# Reading a minibinder's interface with a minor capsid protein

The target, a minor capsid protein or one domain of it: MDLEQRLFDAIKANTGVAIKMGYLIPNEGIGLVPAPGSAVIDEDYAGNQDWRYNYSITIRTNDQESAGESLFAIQKYLDGLTELNSNDNSFVFQSLTVSSAPALIMQDTEGNSTFALDMAVFIETNKYEKG

The starting minibinder, 90 residues long: MMEKIRKMVRRLKEAFRKYSDFKSLLWYYRRVLREIRVLKELLKDPDLSEEDRKEVREAVKALEELRDKFEKKLAEAKKRKEREMEERYG

Computed backbone of the complex, before any changes:
């Protein structure tokens, strides 16, 4: 299922922000990270499953203004997103909601700050079909 | 099966009444489209009783009417969403 990769590619292409896949260790950077709470939220009689997938965009930086600009651009793009196509038909996009606006979540003793933006992505899969 | 179909139709009608924000309406509209497609495929089953077949056809008709209602409400919500984004992001 290629949801994470499609989301990553779409954000990078449409905002120009140099994001990375996954929460990478502790150099300055911006990562797309899976978050807890992902689950099937409904299923119909034909085996179509409705999923909520939770993700975060996490920034570690000593430049809070630049981080704010990057997260604002990403938030704007995600808030307007209505389509996201799978390359292998493994999912059908339904909706994406920014569930938490960008916020400072941590500062370390070396002067780096960590900011995060949270989202919920709603998709459909079929449990009987290989996508 | 028929009880699940009746529940699904009721739930989608309730969702139409309950939600007015663009993203929720889009999600439920896409659900209505999916359920119409699934039920039309079910009508191809030769083992479906005539009584059940009639009930499935009625559900398809109800969902198609609901689809048309969602399209109108979604268009209005889209305009509101566009204004909200202009105000928020400039």
């Amino acid at each position: 299922m290629d949801l994470e990769q499609r989301l990553f590619d779409a954000i990078k292409a449409n905002t120009g922000v140099a994001i990375k896949m996954g929460y990478l260790i502790p150099n300055e950077g911006i990562g797309l990270v899976p978050a807890p709470g992902s689950a099937v939220i409904d299923e119909d009689y034909a085996g179509n499953q409705d999923w909520r997938y939770n993700y975060s965009i996490t920034i570690r930086t000593n430049d809070q203004e630049s981080a704010g600009e990057s997260l604002f651009a990403i938030q704007k793009y995600l808030d307007g997103l209505t389509e996201l196509n799978s390359n292998d038909n493994s999912f059908v996009f339904q909706s994406l909601t920014v569930s938490s606006a960008p916020a400072l979540i941590m500062q370390d003793t070396e002067g780096n700050s960590t900011f995060a933006l949270d989202m919920a992505v709603f998709i459909e899969t079929n449990k009987y079909e290989k996508g | 099966m028929m009880e699940k179909i009746r529940k699904m139709v009721r739930r989608l009608k309730e969702a139409f009444r309950k939600y007015s924000d663009f993203k929720s309406l889009l999600w439920y509209y896409r659900r209505v489209l999916r359920e119409i497609r699934v039920l039309k495929e079910l009508l191809k089953d030769p083992d479906l009783s005539e009584e059940d077949r009639k009930e499935v056809r009625e559900a398809v008709k109800a969902l198609e009417e609901l689809r048309d209602k969602f399209e109108k409400k979604l268009a209005e919500a889209k305009k509101r969403k566009e204004r909200e984004m202009e105000e928020r992001y400039g």

All structures and outcomes here are computed predictions, untested by experiment.

The site is rich in acidic side chains. At one end, the target's D42, D44, D50 and E124 form an acidic patch beside a loop bearing Y45. The middle offers strand residues Q94, S95 and F122 and loop residues T82 and E83. At the other end lies a helix carrying F72, Q75, K76 and D79.

Binder helix 2 spans the site, helix 1 reaches the acidic patch, and helix 3 meets the target helix. Below, "position" always refers to the binder, while names such as D50 belong to the target unless stated otherwise. Each trial modifies the reference, the best design so far.

## The acidic patch

Problem 1. In helix 2, arginine at position 31 forms salt bridges with D42 and D50, while position 37 only grazes E124. What follows from R to M at position 31 with R to P at position 37?

Solution. Predicted affinity is far lower. The binder docks differently, with methionine against N48 and N126 and proline making no lasting contact. Lost charge pairing and proline's tendency to break helices could both contribute.

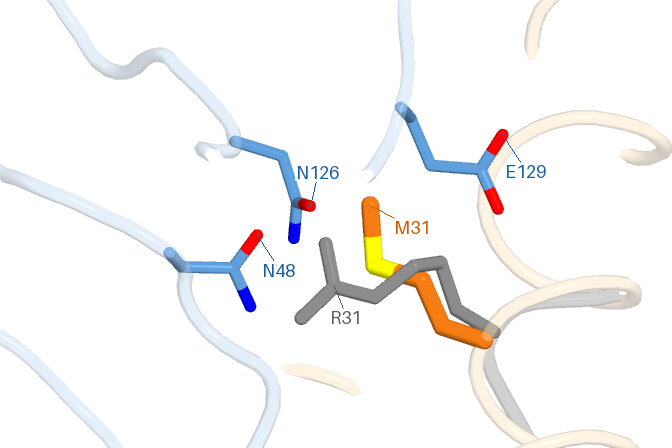
R to M at position 31 near N48, N126 and E129, with the old binder overlaid on the new pose (old side chain gray, new orange, target residues blue). Dashes in these pictures mark polar contacts in a single prediction; the discussion ignores those that don't recur across predictions.

Problem 2. What does R to E at position 31 do alone, at the same contact with D42 and D50?

Solution. The calculation strongly disfavors it and finds no reliable docking arrangement. Glutamate probably repels the aspartates that arginine attracts.

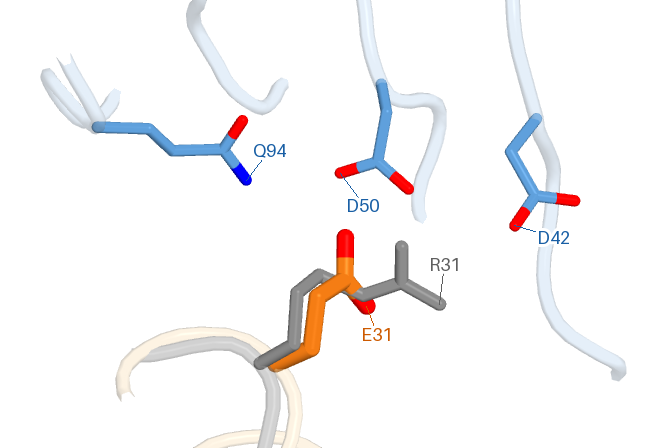
R to E at position 31, overlaid on the earlier pose, with D42, D50 and Q94.

Problem 3. A helical turn away, the binder's E35 sits close to the similarly charged D44. How does E to R at position 35 fare?

Solution. Predicted affinity is higher, and this variant becomes the reference. Arginine forms salt bridges with D44, D50 and E124, so in this background attraction appears to replace repulsion.

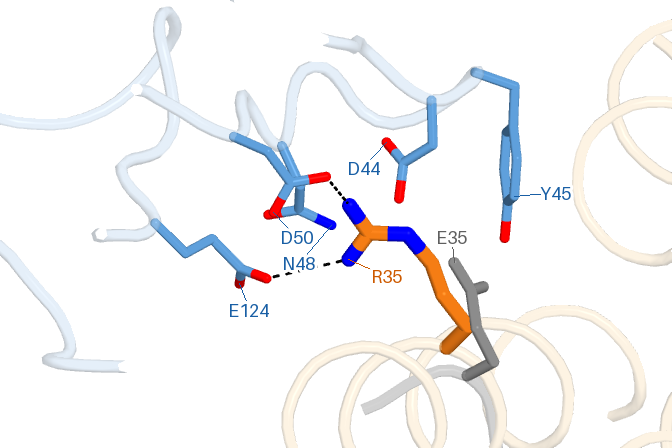
E to R at position 35, with D44, Y45, N48, D50 and E124.

Problem 4. With arginine now bridging those acids, what comes of R to K at position 35?

Solution. The mutation is disfavored by the calculation. Lysine pairs only with D44, perhaps because its compact amine cannot span neighboring acids as arginine's broad guanidinium group does.

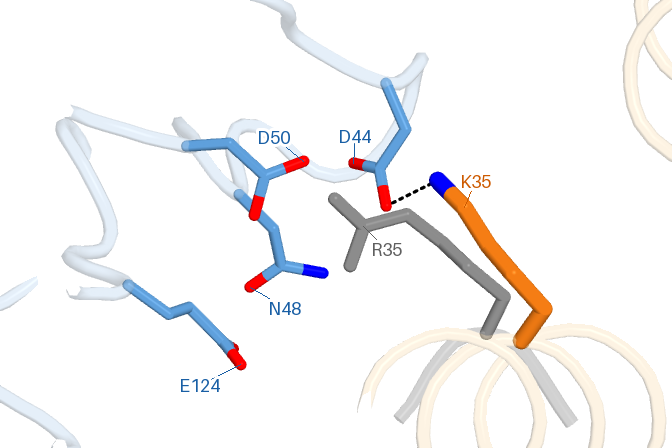
R to K at position 35, with D44, N48, D50 and E124.

## The central strands and their flanks

Problem 5. Position 11 in helix 1 pairs with D42. Tryptophan at position 27 in helix 2 lies against I41, Q94, S95 and F122, hydrogen bonding to Q94. What happens with R to K at position 11 and W to L at position 27?

Solution. The calculation favors the pair, and both are carried forward. Lysine keeps the D42 bridge, and leucine touches Q94, S95 and F122. The binder's R31 trades its D42 bridge for a hydrogen bond to Q94. Tryptophan's bulk seems unnecessary, though neither mutation can be credited alone.

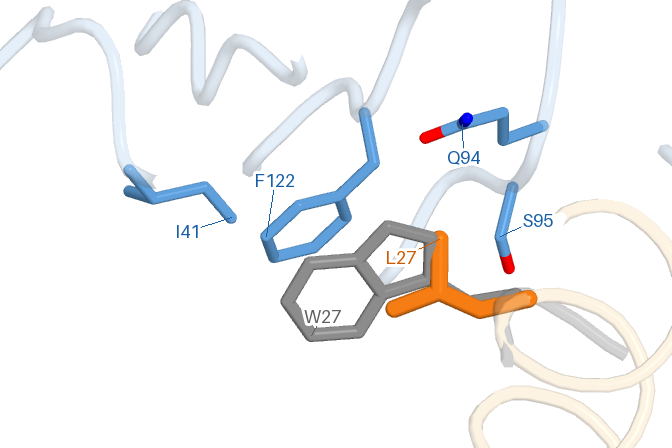
W to L at position 27, with I41, Q94, S95 and F122.

Problem 6. Position 31 now engages D50 and Q94. Tyrosine at position 89 in helix 3 covers F72, Q75, K76 and D79, hydrogen bonding to D79. What about R to Y at position 31 with Y to H at position 89?

Solution. Predicted affinity falls steeply, and the binder has no dependable placement. Removing a charge at one end and shrinking a ring at the other may loosen both regions.

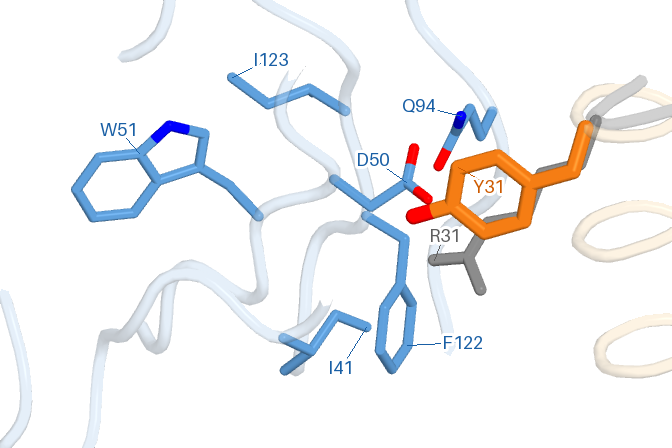
R to Y at position 31, overlaid on the earlier pose, with I41, D50, W51, Q94, F122 and I123.

Problem 7. Position 27 rests on Q94, S95 and F122, and position 89 on the target helix. How do L to N at position 27 and Y to S at position 89 fare?

Solution. They are heavily disfavored by the calculation, leaving the docking uncertain. Small polar side chains probably offer too little nonpolar surface at one or both sites.

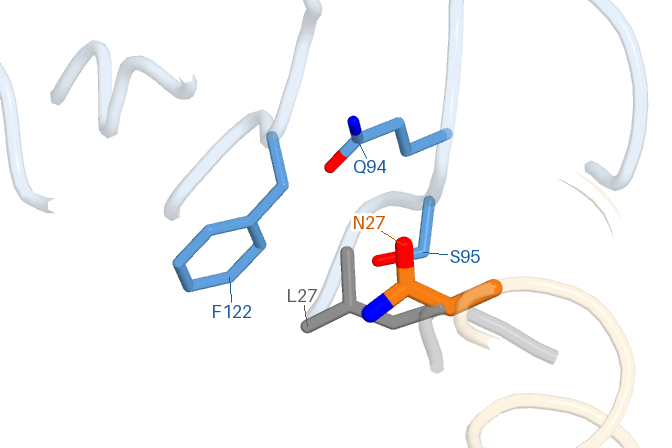
L to N at position 27, with Q94, S95 and F122.

## The loops at Y45 and T82

Problem 8. In the current reference, position 35 bridges D44 and D50, while position 59 in helix 3 has no persistent target contact. What results from R to E at position 35 with A to H at position 59?

Solution. Predicted affinity rises, making this the reference. Glutamate again lies against D44, and histidine makes no lasting contact. In helix 1, positions 4 and 5 now touch Y45 and position 8 touches D44, while position 27 loses S95 and position 31 its Q94 bond. The added packing may outweigh the lost bridges, but the mutated residues' own contacts do not explain the gain.

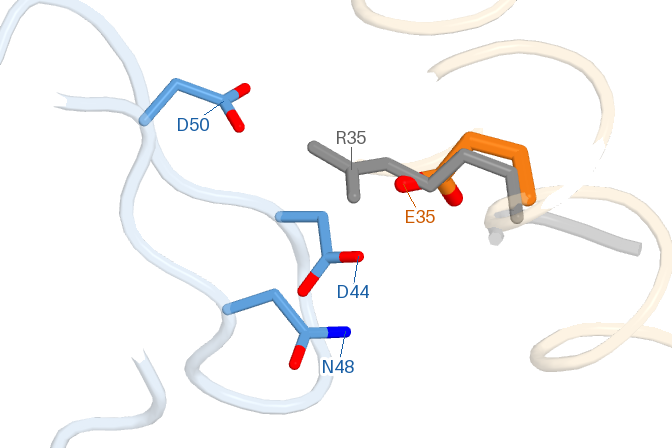
R to E at position 35, with D44, N48 and D50.

Problem 9. Position 26 leans on T82, and position 31 pairs with D50. What is the effect of L to A at position 26 with R to K at position 31?

Solution. Predicted affinity is much lower. Alanine loses T82, whereas lysine retains the D50 bridge. Lost packing is a plausible cause, although lysine may also be an imperfect substitute.

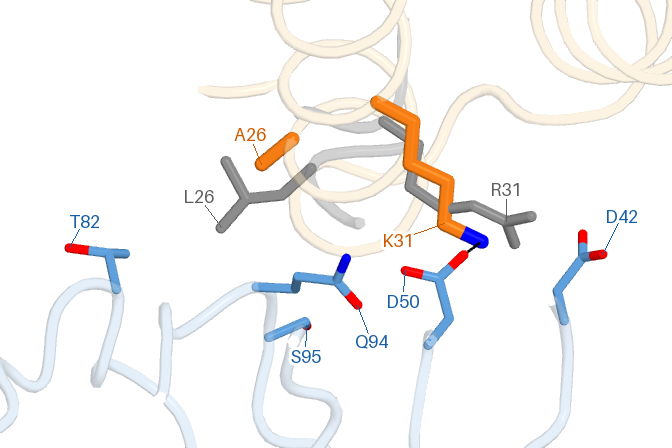
R to K at position 31 and L to A at position 26, with D42, D50, T82, Q94 and S95.

Problem 10. Position 5 touches Y45, and glutamate at position 35 abuts D44. Where do I to F at position 5 and E to H at position 35 lead?

Solution. Predicted affinity is about the same, so the reference stays. Each new side chain keeps its partner and the like-charge pairing disappears, but positions 4 and 38 lose Y45 and position 8 loses D44. Gains and losses may cancel.

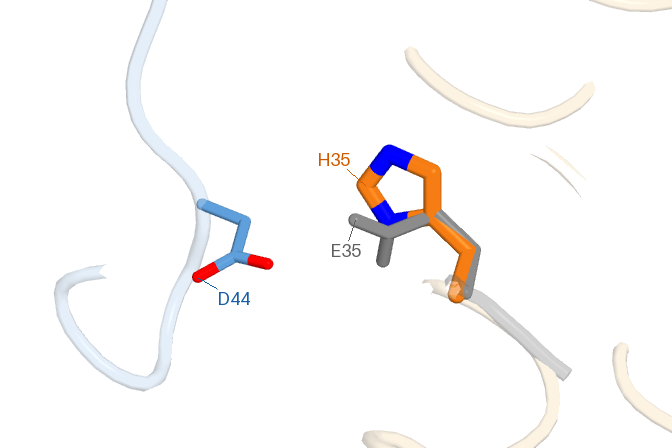
E to H at position 35, with D44.

## The target helix and neighboring surfaces

Problem 11. Position 27 contacts Q94 and F122, while position 89 covers the target helix and hydrogen bonds to D79. What follows from L to V at position 27 with Y to F at position 89?

Solution. The calculation has no clear preference, and neither mutation is kept. Valine touches Q94, S95 and F122. Phenylalanine preserves the helix packing without the hydrogen bond, suggesting that the ring matters more than the hydroxyl.

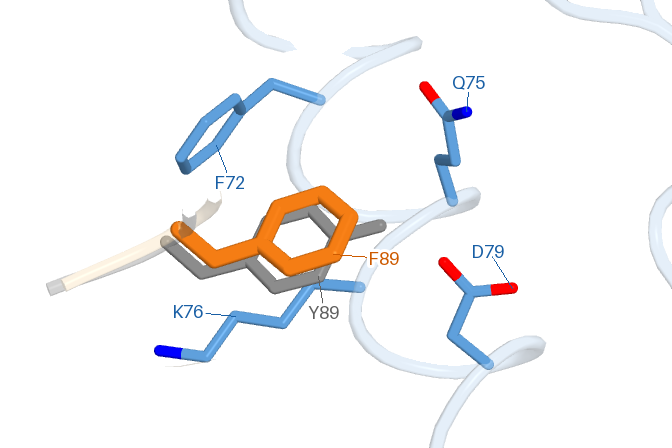
Y to F at position 89, with F72, Q75, K76 and D79.

Problem 12. The binder's K23 hydrogen bonds to the backbone of L78, D79, L81 and L96, and through its own backbone to S95. How does K to Y at position 23 fare?

Solution. Predicted affinity is lower. Tyrosine lies against D79 and T97 but keeps only the D79 backbone bond. Its hydroxyl presumably cannot replace a charged amine nestled among carbonyl oxygens.

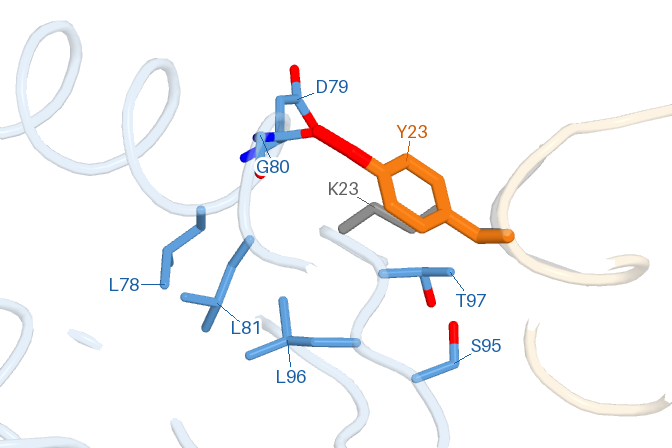
K to Y at position 23, with L78, D79, G80, L81, S95, L96 and T97.

Problem 13. Position 27 sits on Q94 and F122, and position 81 in helix 3 forms a salt bridge with D79. What about L to F at position 27 with K to L at position 81?

Solution. Predicted affinity is essentially unchanged, and the reference stands. Phenylalanine adds contact with D50, while leucine only brushes D79. The bridge may be dispensable, or the added packing may offset its loss.

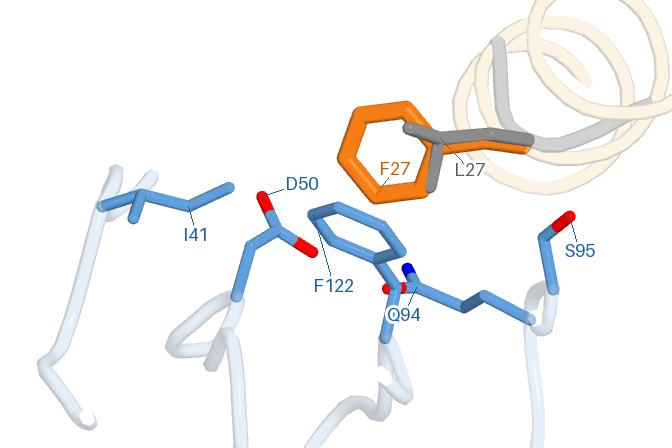
L to F at position 27, with I41, D50, Q94, S95 and F122.

Problem 14. Position 42 in helix 2 meets Y45, across the site from position 89 on the target helix. What comes of L to M at position 42 with Y to I at position 89?

Solution. The calculation strongly disfavors the pair and yields no trustworthy complex. Branched isoleucine may be a poor replacement for a flat ring, though methionine could share the blame.

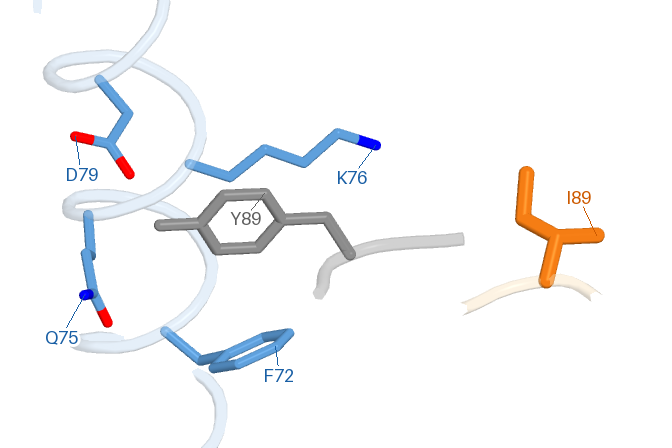
Y to I at position 89, overlaid on the earlier pose, with F72, Q75, K76 and D79.

## Around T82, E83 and Y45

Problem 15. Position 4 touches Y45. Position 30 bridges E83, rests on Q94 and hydrogen bonds to the backbone of T82 and Q94. How do K to E at position 4 and R to K at position 30 fare?

Solution. The calculation rates them level with the reference, which is retained. Glutamate scarcely reaches Y45. Lysine keeps the E83 bridge and T82 bond and swaps the Q94 backbone for that of F93, apparently doing much of arginine's job.

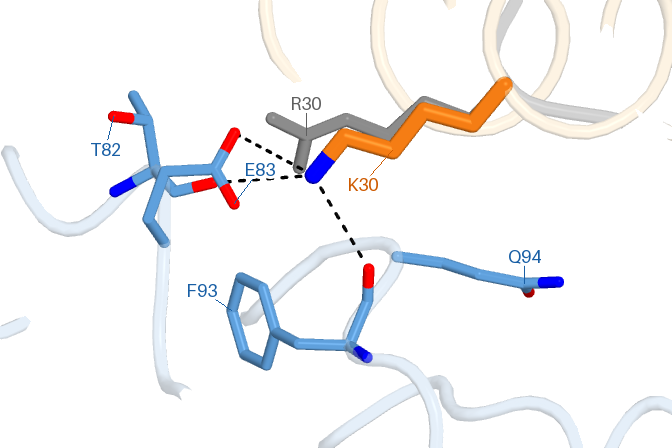
R to K at position 30, with T82, E83, F93 and Q94.

Problem 16. Leucines at positions 26 and 42 contact T82 and Y45, respectively. What happens with L to G at position 26 and L to V at position 42?

Solution. Predicted affinity drops sharply. Neither shorter residue stays in contact with the target. Either loss could matter, and glycine may also destabilize helix 2.

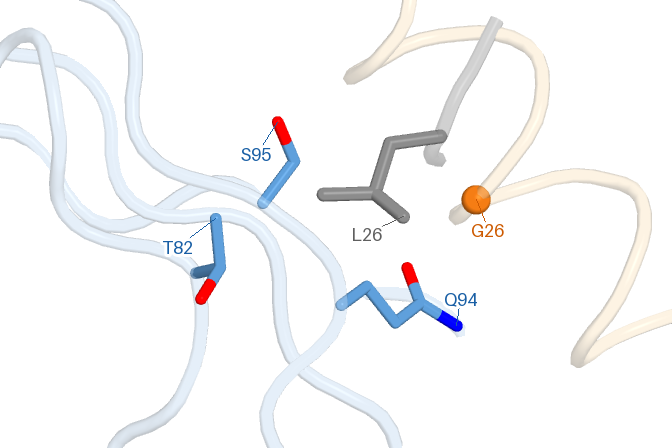
L to G at position 26, with T82, Q94 and S95.

## The whole interface

The best design comes from trial 8: MMEKIRKMVRKLKEAFRKYSDFKSLLLYYRRVLREIRVLKELLKDPDLSEEDRKEVREHVKALEELRDKFEKKLAEAKKRKEREMEERYG

Its predicted affinity is far higher than the starting design's, and its interface is modelled with confidence. It carries R to K at position 11, W to L at position 27 and A to H at position 59, with position 35 back at glutamate.

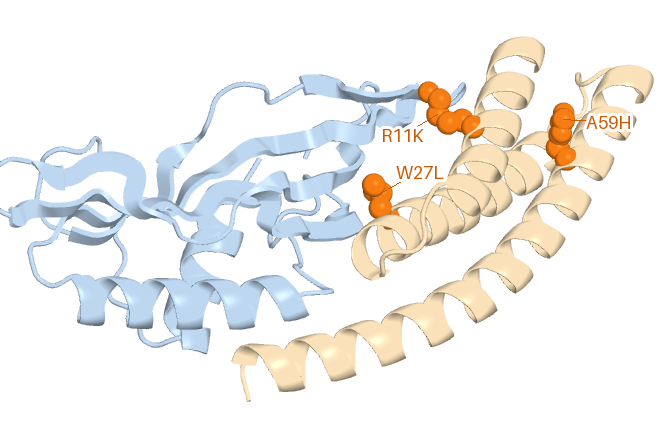
The final complex, with the target pale blue, the binder pale orange and side chains that differ from the start as orange spheres.

The predictions favor arginine at position 31 facing D50, and lysine at position 23 bonding to the target backbone. Arginine and lysine both serve at positions 11 and 30. Position 35 depends on context: arginine beats glutamate and lysine as a single change, yet the best design has glutamate, alongside helix 1 packing on D44 and Y45.

Paired mutations suggest, less directly, a preference for leucine at positions 26 and 42, tyrosine or phenylalanine at position 89, and a hydrophobic residue of flexible size at position 27. The calculations argue against an acid at position 31 or tyrosine at position 23. They also counsel caution with small polar residues at positions 27 and 89, shortened side chains at positions 26 and 42, and proline or glycine within helix 2.